# Nanobody substitutions at the surface of an Imm8 family immunity protein

The nanobody covered a largely nonpolar surface of its target, an Imm8 family immunity protein from Gammaproteobacteria. This surface ran from a set of loops, across a short strand, to a helical region, with charged side chains along its rim. All structures and binding effects described here were predictions drawn from computer-built interfaces, and none was measured.

Target sequence (possibly a single domain of the protein): RYITRKVRLKPEVKSYDCIDYDPIDTYKFDDPDDVDFWINFTIGPVDFDGGDNFQVRVATFSNIGRNESPRHCILIDKFSFSQVISKVSEFLSKCEGRDWEEVSIKLSEFMCWEFQDYKPYREE

Starting nanobody sequence: QVQLVESGGGLVQAGGSLRLSCAASGFTVSSYVTAWYRQAPGKEREWVAAIADDNDETKYADSVKGRFTISRDNAKNTVYLQMNSLKPEDTAVYYCYVNSPIDYWGQGTQVTVSA

In silico complex, binder last:
């Protein structure tokens, strides 16, 4: 009944989508050993509606040698949506904070946050 | 806090062997995909080998298959790259890399293979 302290915000996945493979959670891949694509996750605080969009790349070992560093990429042997969700959920459990800005900064270390680059750009 | 330290590089004649080590601290290395990359002067960094986090599946670049072996010692929290039958074209700085959500690189260790 009585709440003695501020409740820390905990992130949760509100929804997900993938333009390339819809619906991503049940999509049957012809070659799950050879994928390289992006999934969008809408992530927001537990008990609040809505959230921000964060994107993560999912790539199999067959594609690991194409880039010098797969930033914001989950590397897996074989595609499994349940494994991807498990990795995302485990990371989210470490990302609570006092406000959404703090949580979003933590999330952005793993995922590409939709507001990551929102500032006026000036070349010098 | 989180740290990857490579060691075992050096100068070796062609045909020789070296074993590189990547000691991890601040996290459990077996919970993440670990890979070795290398970069020769004036070239882009290229992938060499990887070991999976869930089933110890390994994979190698074509240029090193049959000569290099990646392995992991979970008790020592360390990943290894055994390099046999070394060639001058293997000369590079070798980097340990840990993926998701860590995305950490070690400082690198120099391997030089003389003709």
């Amino acid at each position: 009944r009585y709440i003695t302290r501020k409740v820390r915000l905990k992130p949760e996945v509100k929804s997900y989508d993938c333009i390339d493979y819809d619906p991503i959670d049940t999509y049957k891949f012809d070659d799950p050993d050879d994928v390289d694509f992006w999934i969008n996750f809408t992530i927001g605080p537990v008990d609040f509606d809505g959230g921000d969009n964060f994107q993560v790349r999912v790539a199999t070992f067959s594609n690991i040698g194409r880039n010098e560093s797969p930033r914001h990429c989950i590397l897996i042997d074989k595609f499994s949506f349940s494994q991807v969700i498990s990795k995302v959920s485990e990371f989210l459990s470490k990302c609570e904070g006092r406000d959404w800005e703090e949580v979003s900064i933590k999330l952005s270390e793993f995922m590409c946050w939709e507001f990551q680059d929102y500032k006026p750009y000036r070349e010098e | 806090q989180v740290q990857l330290v490579e060691s075992g590089g050096g100068l070796v004649q062609a045909g020789g062997s070296l074993r590189l080590s990547c000691a991890a601290s601040g996290f459990t290395v077996s919970s993440y995909v670990t890979a070795w990359y290398r970069q020769a002067p004036g070239k882009e960094r290229e992938w060499v080998a990887a070991i999976a986090d869930d089933n110890d599946e390994t994979k190698y670049a074509d240029s090193v298959k049959g000569r290099f072996t990646i392995s992991r010692d979970n008790a020592k929290n360390t990943v290894y790259l055994q390099m046999n039958s070394l060639k001058p074209e293997d000369t590079a700085v070798y980097y340990c890399y840990v993926n998701s959500p860590i995305d950490y690189w070690g400082q690198g260790t120099q391997v030089t293979v003389s003709a």

Residues were numbered sequentially along each chain, without an antibody numbering scheme. In the starting model, nanobody Val33, Ala50, Ala52 and Lys59 gathered around target Phe61, and framework Trp47 lay against target Ile64 and Gly65. CDR3 stretched from target Pro70, past Cys73 and Leu75 in the strand, to the helical residues Phe91 and Phe110. Each variant was made from the running best, initially the starting design, and compared with it.

## 1. Y97N

The Y97N variant ranked lower than the starting design. Nanobody Tyr97, in CDR3, had rested against Pro70 in a target loop, whereas the asparagine variant could not be placed on the target with confidence. Aromatic rings stack well against proline, and a short polar amide probably could not supply the same broad surface.

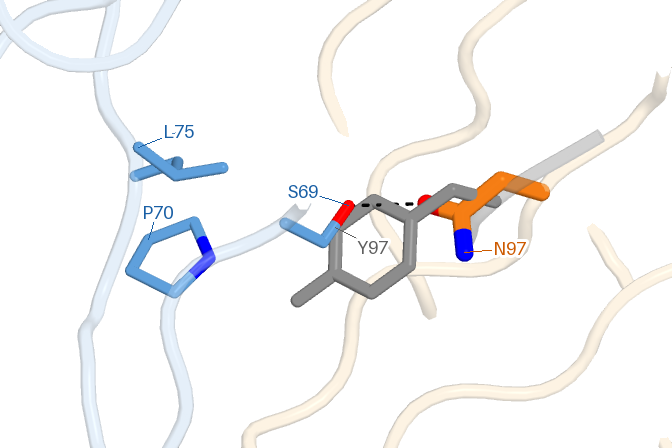
Y97N is shown near target Ser69, Pro70 and Leu75, with the old side chain in gray, the new one in orange and target residues in blue. Dashes in these pictures mark polar contacts in a single prediction; some don't hold up in repeat predictions, and the text doesn't count them.

## 2. A50M

With A50M, predicted affinity was essentially unchanged. Both alanine and methionine at this CDR2 position contacted target Phe61, and a hydrogen bond appeared elsewhere, between nanobody Tyr32 and target Glu90. The site seemed to have room for a longer, flexible nonpolar side chain without rewarding it. Ala50 was retained.

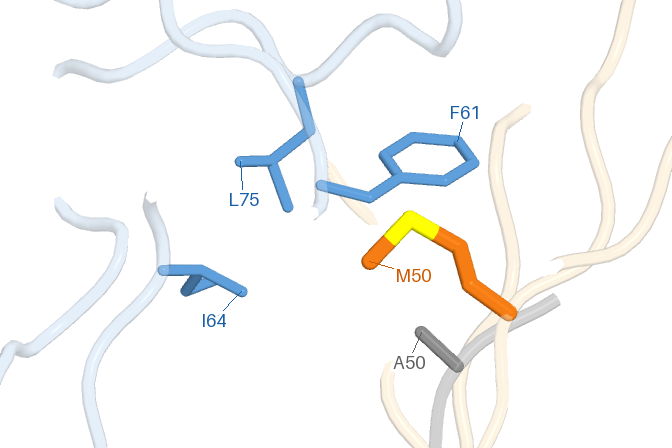
A50M is shown with target Phe61, Ile64 and Leu75.

## 3. P101W+D103E

Combining P101W+D103E in CDR3 decreased predicted affinity. Nanobody Pro101 had sat against target Phe91 and Phe110, while Asp103 only grazed target Ser69 and Arg71. The variant gave no reliable binding geometry. Tryptophan may have been too large for the space that proline occupied, but the effect could not be separated from that of lengthening the acid at position 103.

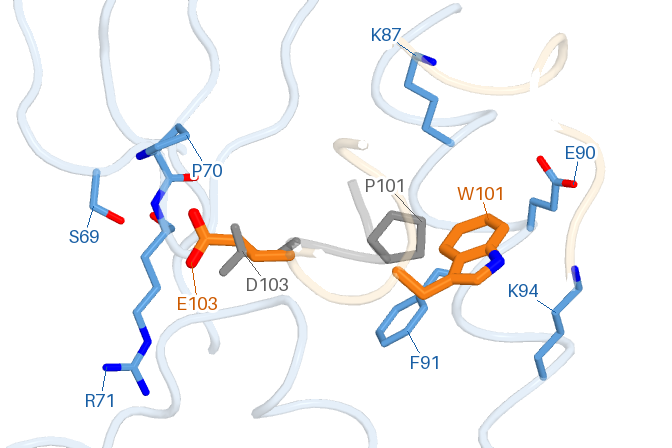
P101W+D103E is shown with target residues including Pro70, Arg71, Lys87 and Phe91.

## 4. P101I

P101I also ranked below the running best. Isoleucine kept the position nonpolar, yet the modelled arrangement was too uncertain to show whether anything replaced the contacts of proline with target Phe91 and Phe110. Hydrophobicity alone therefore appeared insufficient. The compact ring of proline, or its restraint on the CDR3 backbone, may have been what mattered.

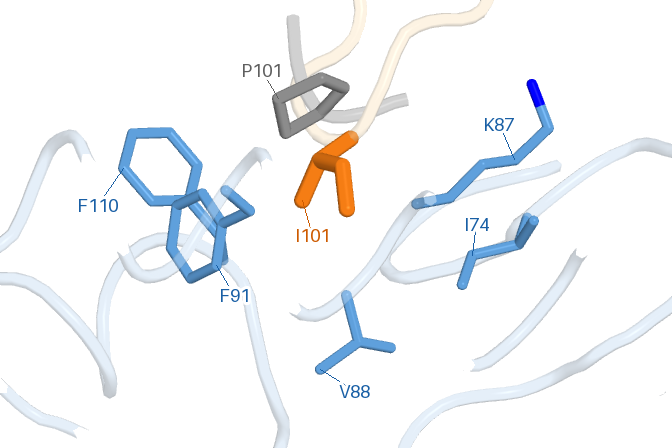
P101I is shown among target Ile74, Lys87, Val88, Phe91 and Phe110.

## 5. Y97I

Predicted affinity decreased sharply with Y97I. As with asparagine, replacing the tyrosine that lay on target Pro70 left the complex without a well-defined model. Neither a smaller polar residue nor a branched aliphatic one could stand in, suggesting that the reach and flat ring of tyrosine suited this loop.

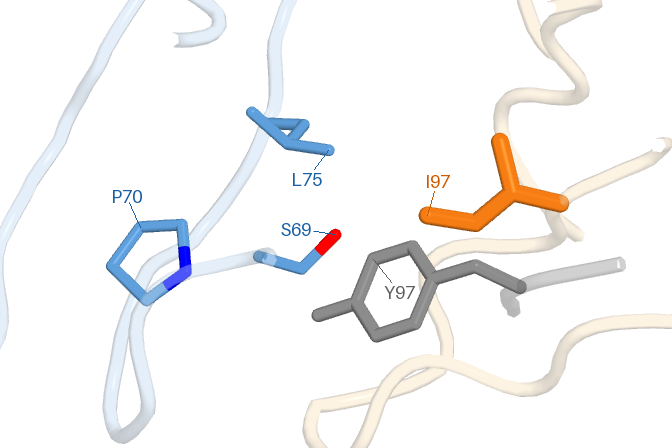
Y97I is shown beside target Ser69, Pro70 and Leu75.

## 6. N99G

The N99G variant ranked far lower than the running best. In CDR3, Asn99 had hydrogen-bonded to the backbone of target Cys73 and Leu75 and had also packed against Leu75. With glycine, no dependable pose emerged. An asparagine amide can both donate and accept hydrogen bonds, which suits exposed strand backbone. Glycine probably removed this anchor and may also have loosened the loop.

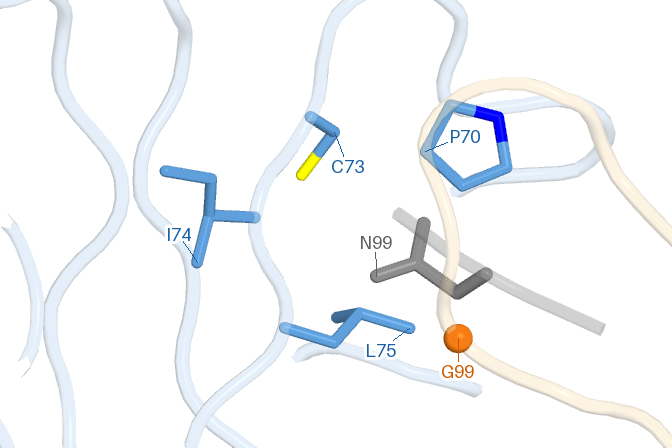
N99G is shown with target Pro70, Cys73, Ile74 and Leu75.

## 7. I102P

Introducing I102P increased predicted affinity. Ile102 in CDR3 had made no consistent contact with the target, whereas proline lay against target Phe91. The new ring offered a nonpolar face to the aromatic side chain and, following directly after Pro101, may have stiffened the loop in a suitable shape. This variant became the running best.

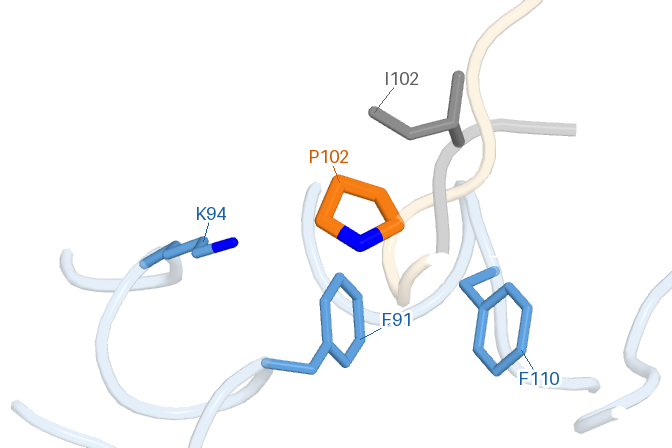
I102P is shown next to target Phe91, Lys94 and Phe110.

## 8. N55R

N55R left the ranking about where it was. Asn55 in CDR2 had only brushed target Asp77, and arginine formed a salt bridge with it. An ion pair at the rim can yield little once the costs of shedding water and ordering a long side chain are paid, which may explain the result. The substitution was not carried forward.

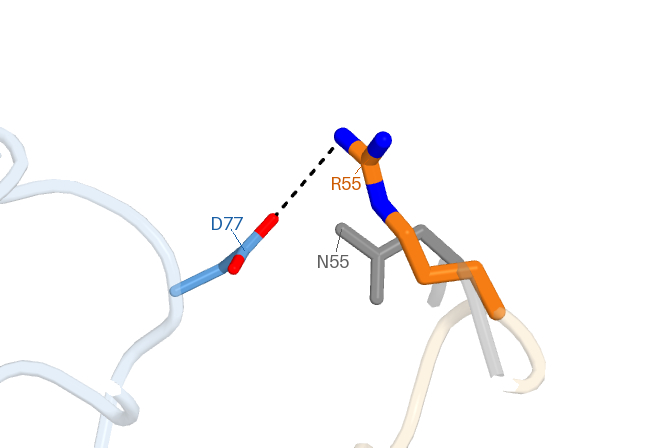
N55R is shown with target Asp77.

## 9. V33I+D53E

The V33I+D53E variant ranked higher than the running best. In CDR1, Ile33 kept the contacts of valine with target Phe61 and Leu75 and extended to Ile76, consistent with a slightly larger side chain filling more of the nonpolar patch.

In CDR2, Asp53 had paired with target Lys87 in the starting model but, in the running best, merely skimmed target Asp77. The longer Glu53 formed a salt bridge with Lys87 and a hydrogen bond with target Gln83. It also packed against Asp77 and made backbone-mediated hydrogen bonds with it, although this brought like charges close together. The backbone of nanobody Asp54 gained a hydrogen bond to Asp77 as well. Neither substitution was tested alone, so the gain could be assigned only to the pair. Both were carried forward.

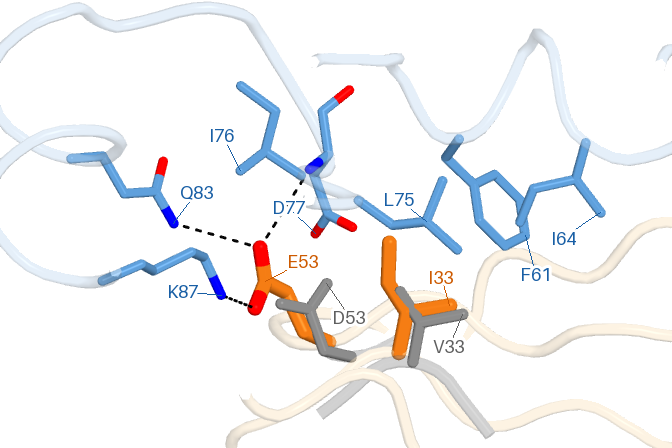
V33I+D53E is shown with target residues including Phe61, Leu75, Ile76, Asp77 and Lys87.

## 10. I33Y

A large decrease in predicted affinity followed I33Y. Tyrosine still contacted target Phe61 and Leu75, but touched Ile64 in place of Ile76. Nanobody Ala50 lost its own contact with Ile64, and Glu53 no longer packed against target Asp77 or bonded to its backbone. A site that accepted valine and isoleucine was probably crowded by the aromatic ring, with consequences for neighboring CDR2.

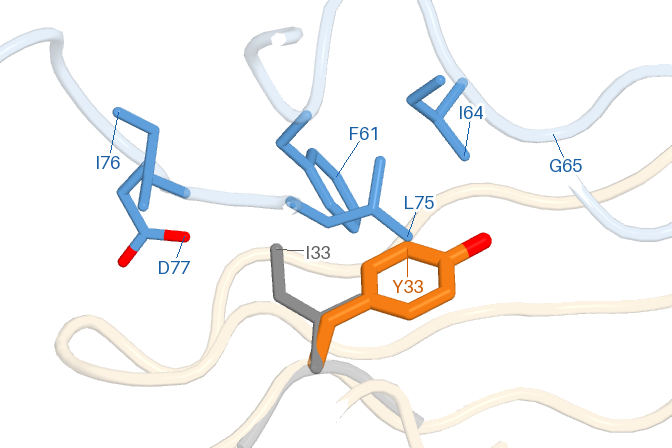
I33Y is shown with target Phe61, Ile64, Gly65, Leu75, Ile76 and Asp77.

## 11. S31D+A52T

For S31D+A52T, predicted affinity neither rose nor fell appreciably. Position 31 in CDR1 made no persistent target contact as serine or aspartate, and Thr52 in CDR2 met target Phe61 as alanine had. Nanobody Glu53 lost its backbone-mediated hydrogen bonds with target Asp77 along with the close approach of their charges, while nanobody Glu57 came near that same acid. These changes may have offset one another or mattered little. Neither substitution was kept.

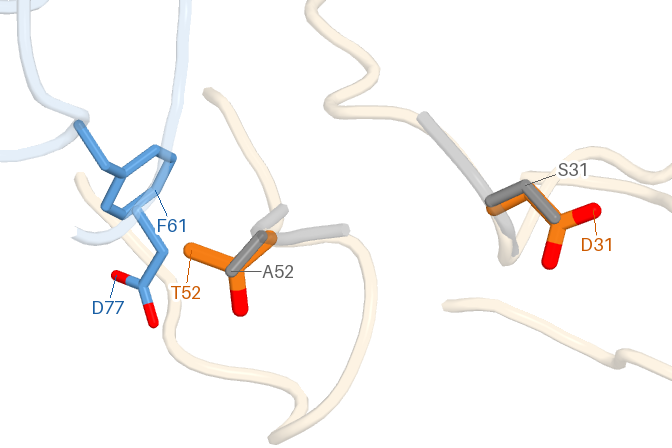
S31D+A52T is shown with target Phe61 and Asp77.

## 12. P101K

P101K ranked well below the running best. Lysine kept the contact with target Phe91, hydrogen-bonded to the backbone of target Cys73 and used its own backbone to bond to target Lys94, but lost Phe110. Farther away, nanobody Lys59 came to rest on target Ser62 while losing hydrogen bonds to the backbone of Ser62 and Ile64, and Glu53 lost its bond to the backbone of target Asp77. Together with P101I, this suggested that the shape and rigidity of proline helped seat the whole nanobody. A charge in these nonpolar surroundings may have added to the cost.

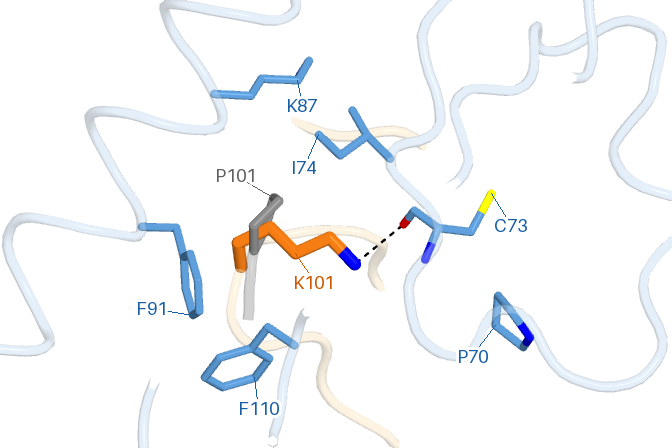
P101K is shown with target residues including Cys73, Ile74, Phe91 and Phe110.

## 13. D103R

With D103R, predicted affinity decreased steeply. In the running best, Asp103 of CDR3 lay against target Phe110. Arginine gave up that contact, instead hydrogen-bonding to the backbone of target Pro70 and lying along target Arg71. The new hydrogen bond apparently did not compensate for leaving the aromatic surface and placing a positive charge beside another.

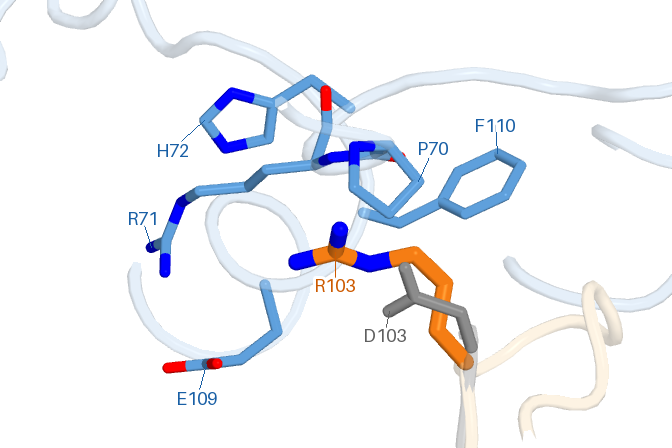
D103R is shown with target Pro70, Arg71, His72, Glu109 and Phe110.

## 14. D103V

The D103V variant ranked above the running best. Valine kept the contact with target Phe110 and added packing against Arg71. Nanobody Tyr97 gained a hydrogen bond to the backbone of target Pro70 and a contact with Leu75, although Glu53 lost its bond to the backbone of target Asp77. A small uncharged side chain probably suited the phenylalanine ring and the aliphatic part of Arg71 better than either charged residue. D103V was carried forward.

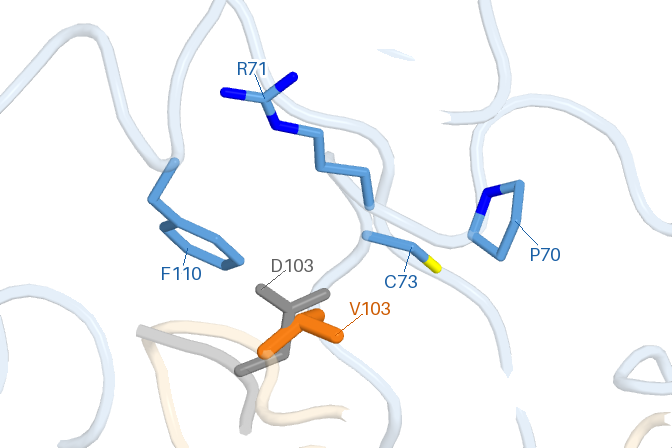
D103V is shown with target Pro70, Arg71, Cys73 and Phe110.

## 15. I51T

I51T made no clear difference to predicted affinity. Isoleucine and threonine at this CDR2 position were both only marginally in contact with target Phe61, so the change in polarity probably had little bearing on the interface. Ile51 was retained.

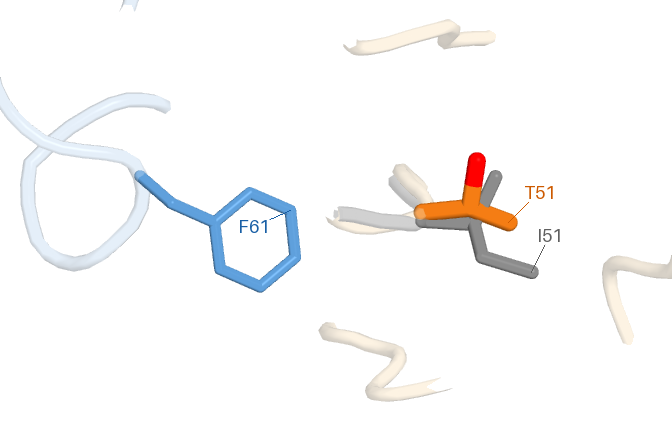
I51T is shown near target Phe61.

## 16. P102L

P102L produced a much lower-ranking variant. Like proline, leucine contacted target Phe91 and Phe110, and it additionally reached Glu109. However, nanobody Val103 lost its contact with Phe110, and Tyr97 lost its hydrogen bond to the backbone of target Pro70. Proline had now outranked both isoleucine and leucine here, suggesting that its compact, constrained ring helped position the surrounding CDR3 residues.

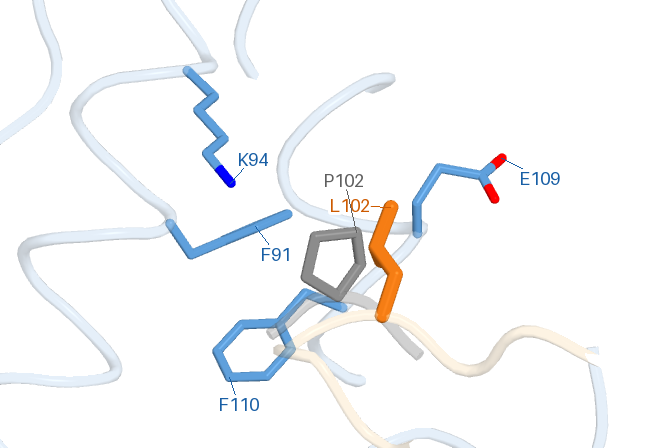
P102L is shown with target Phe91, Lys94, Glu109 and Phe110.

## The best design and the preferences of the target

The best design was variant 14, which carried V33I+D53E+I102P+D103V. It ranked far higher than the starting design, and its interface was predicted with confidence.

Final nanobody sequence: QVQLVESGGGLVQAGGSLRLSCAASGFTVSSYITAWYRQAPGKEREWVAAIAEDNDETKYADSVKGRFTISRDNAKNTVYLQMNSLKPEDTAVYYCYVNSPPVYWGQGTQVTVSA

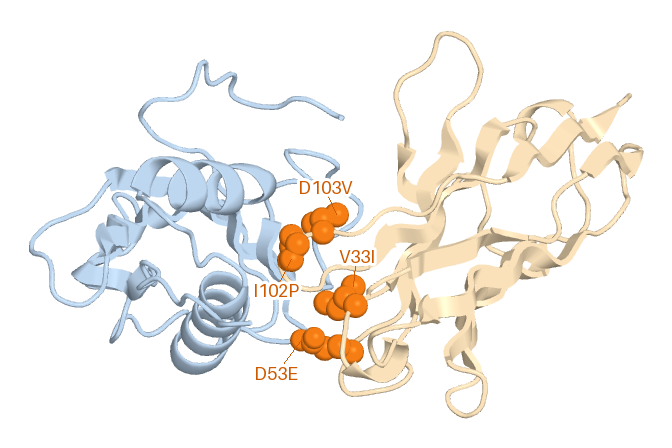
The final complex is shown with the target in pale blue, the nanobody in pale orange and the side chains that differ from the start as orange spheres.

The predictions favored a compact, constrained CDR3. Nanobody Tyr97 supplied an aromatic ring for target Pro70 and Leu75, and Asn99 supplied an amide for the backbone of target Cys73 and Leu75. Prolines were preferred at both 101 and 102: in the final model, Pro101 lay against target Ile74, Lys87 and Phe110, and Pro102 against Phe91 and Phe110. Position 103 did best with a small nonpolar side chain, valine, against target Arg71 and Phe110.

Outside CDR3, the favored combination placed a branched aliphatic residue at nanobody position 33, on target Phe61, Leu75 and Ile76, together with a glutamate at 53 that reached target Lys87. Framework Tyr37 and Trp47 covered target Pro70 and the Ile64–Gly65 loop, respectively, but were never varied. The substitutions tried at nanobody positions 31, 50, 51, 52 and 55 were tolerated without benefit.

The predictions disfavored replacing either proline, shrinking Tyr97, removing the Asn99 side chain, and placing a bulky aromatic at 33 or arginine at 103. An added salt bridge or hydrogen bond did not by itself raise the ranking, and new contacts were poor compensation when neighboring residues lost theirs.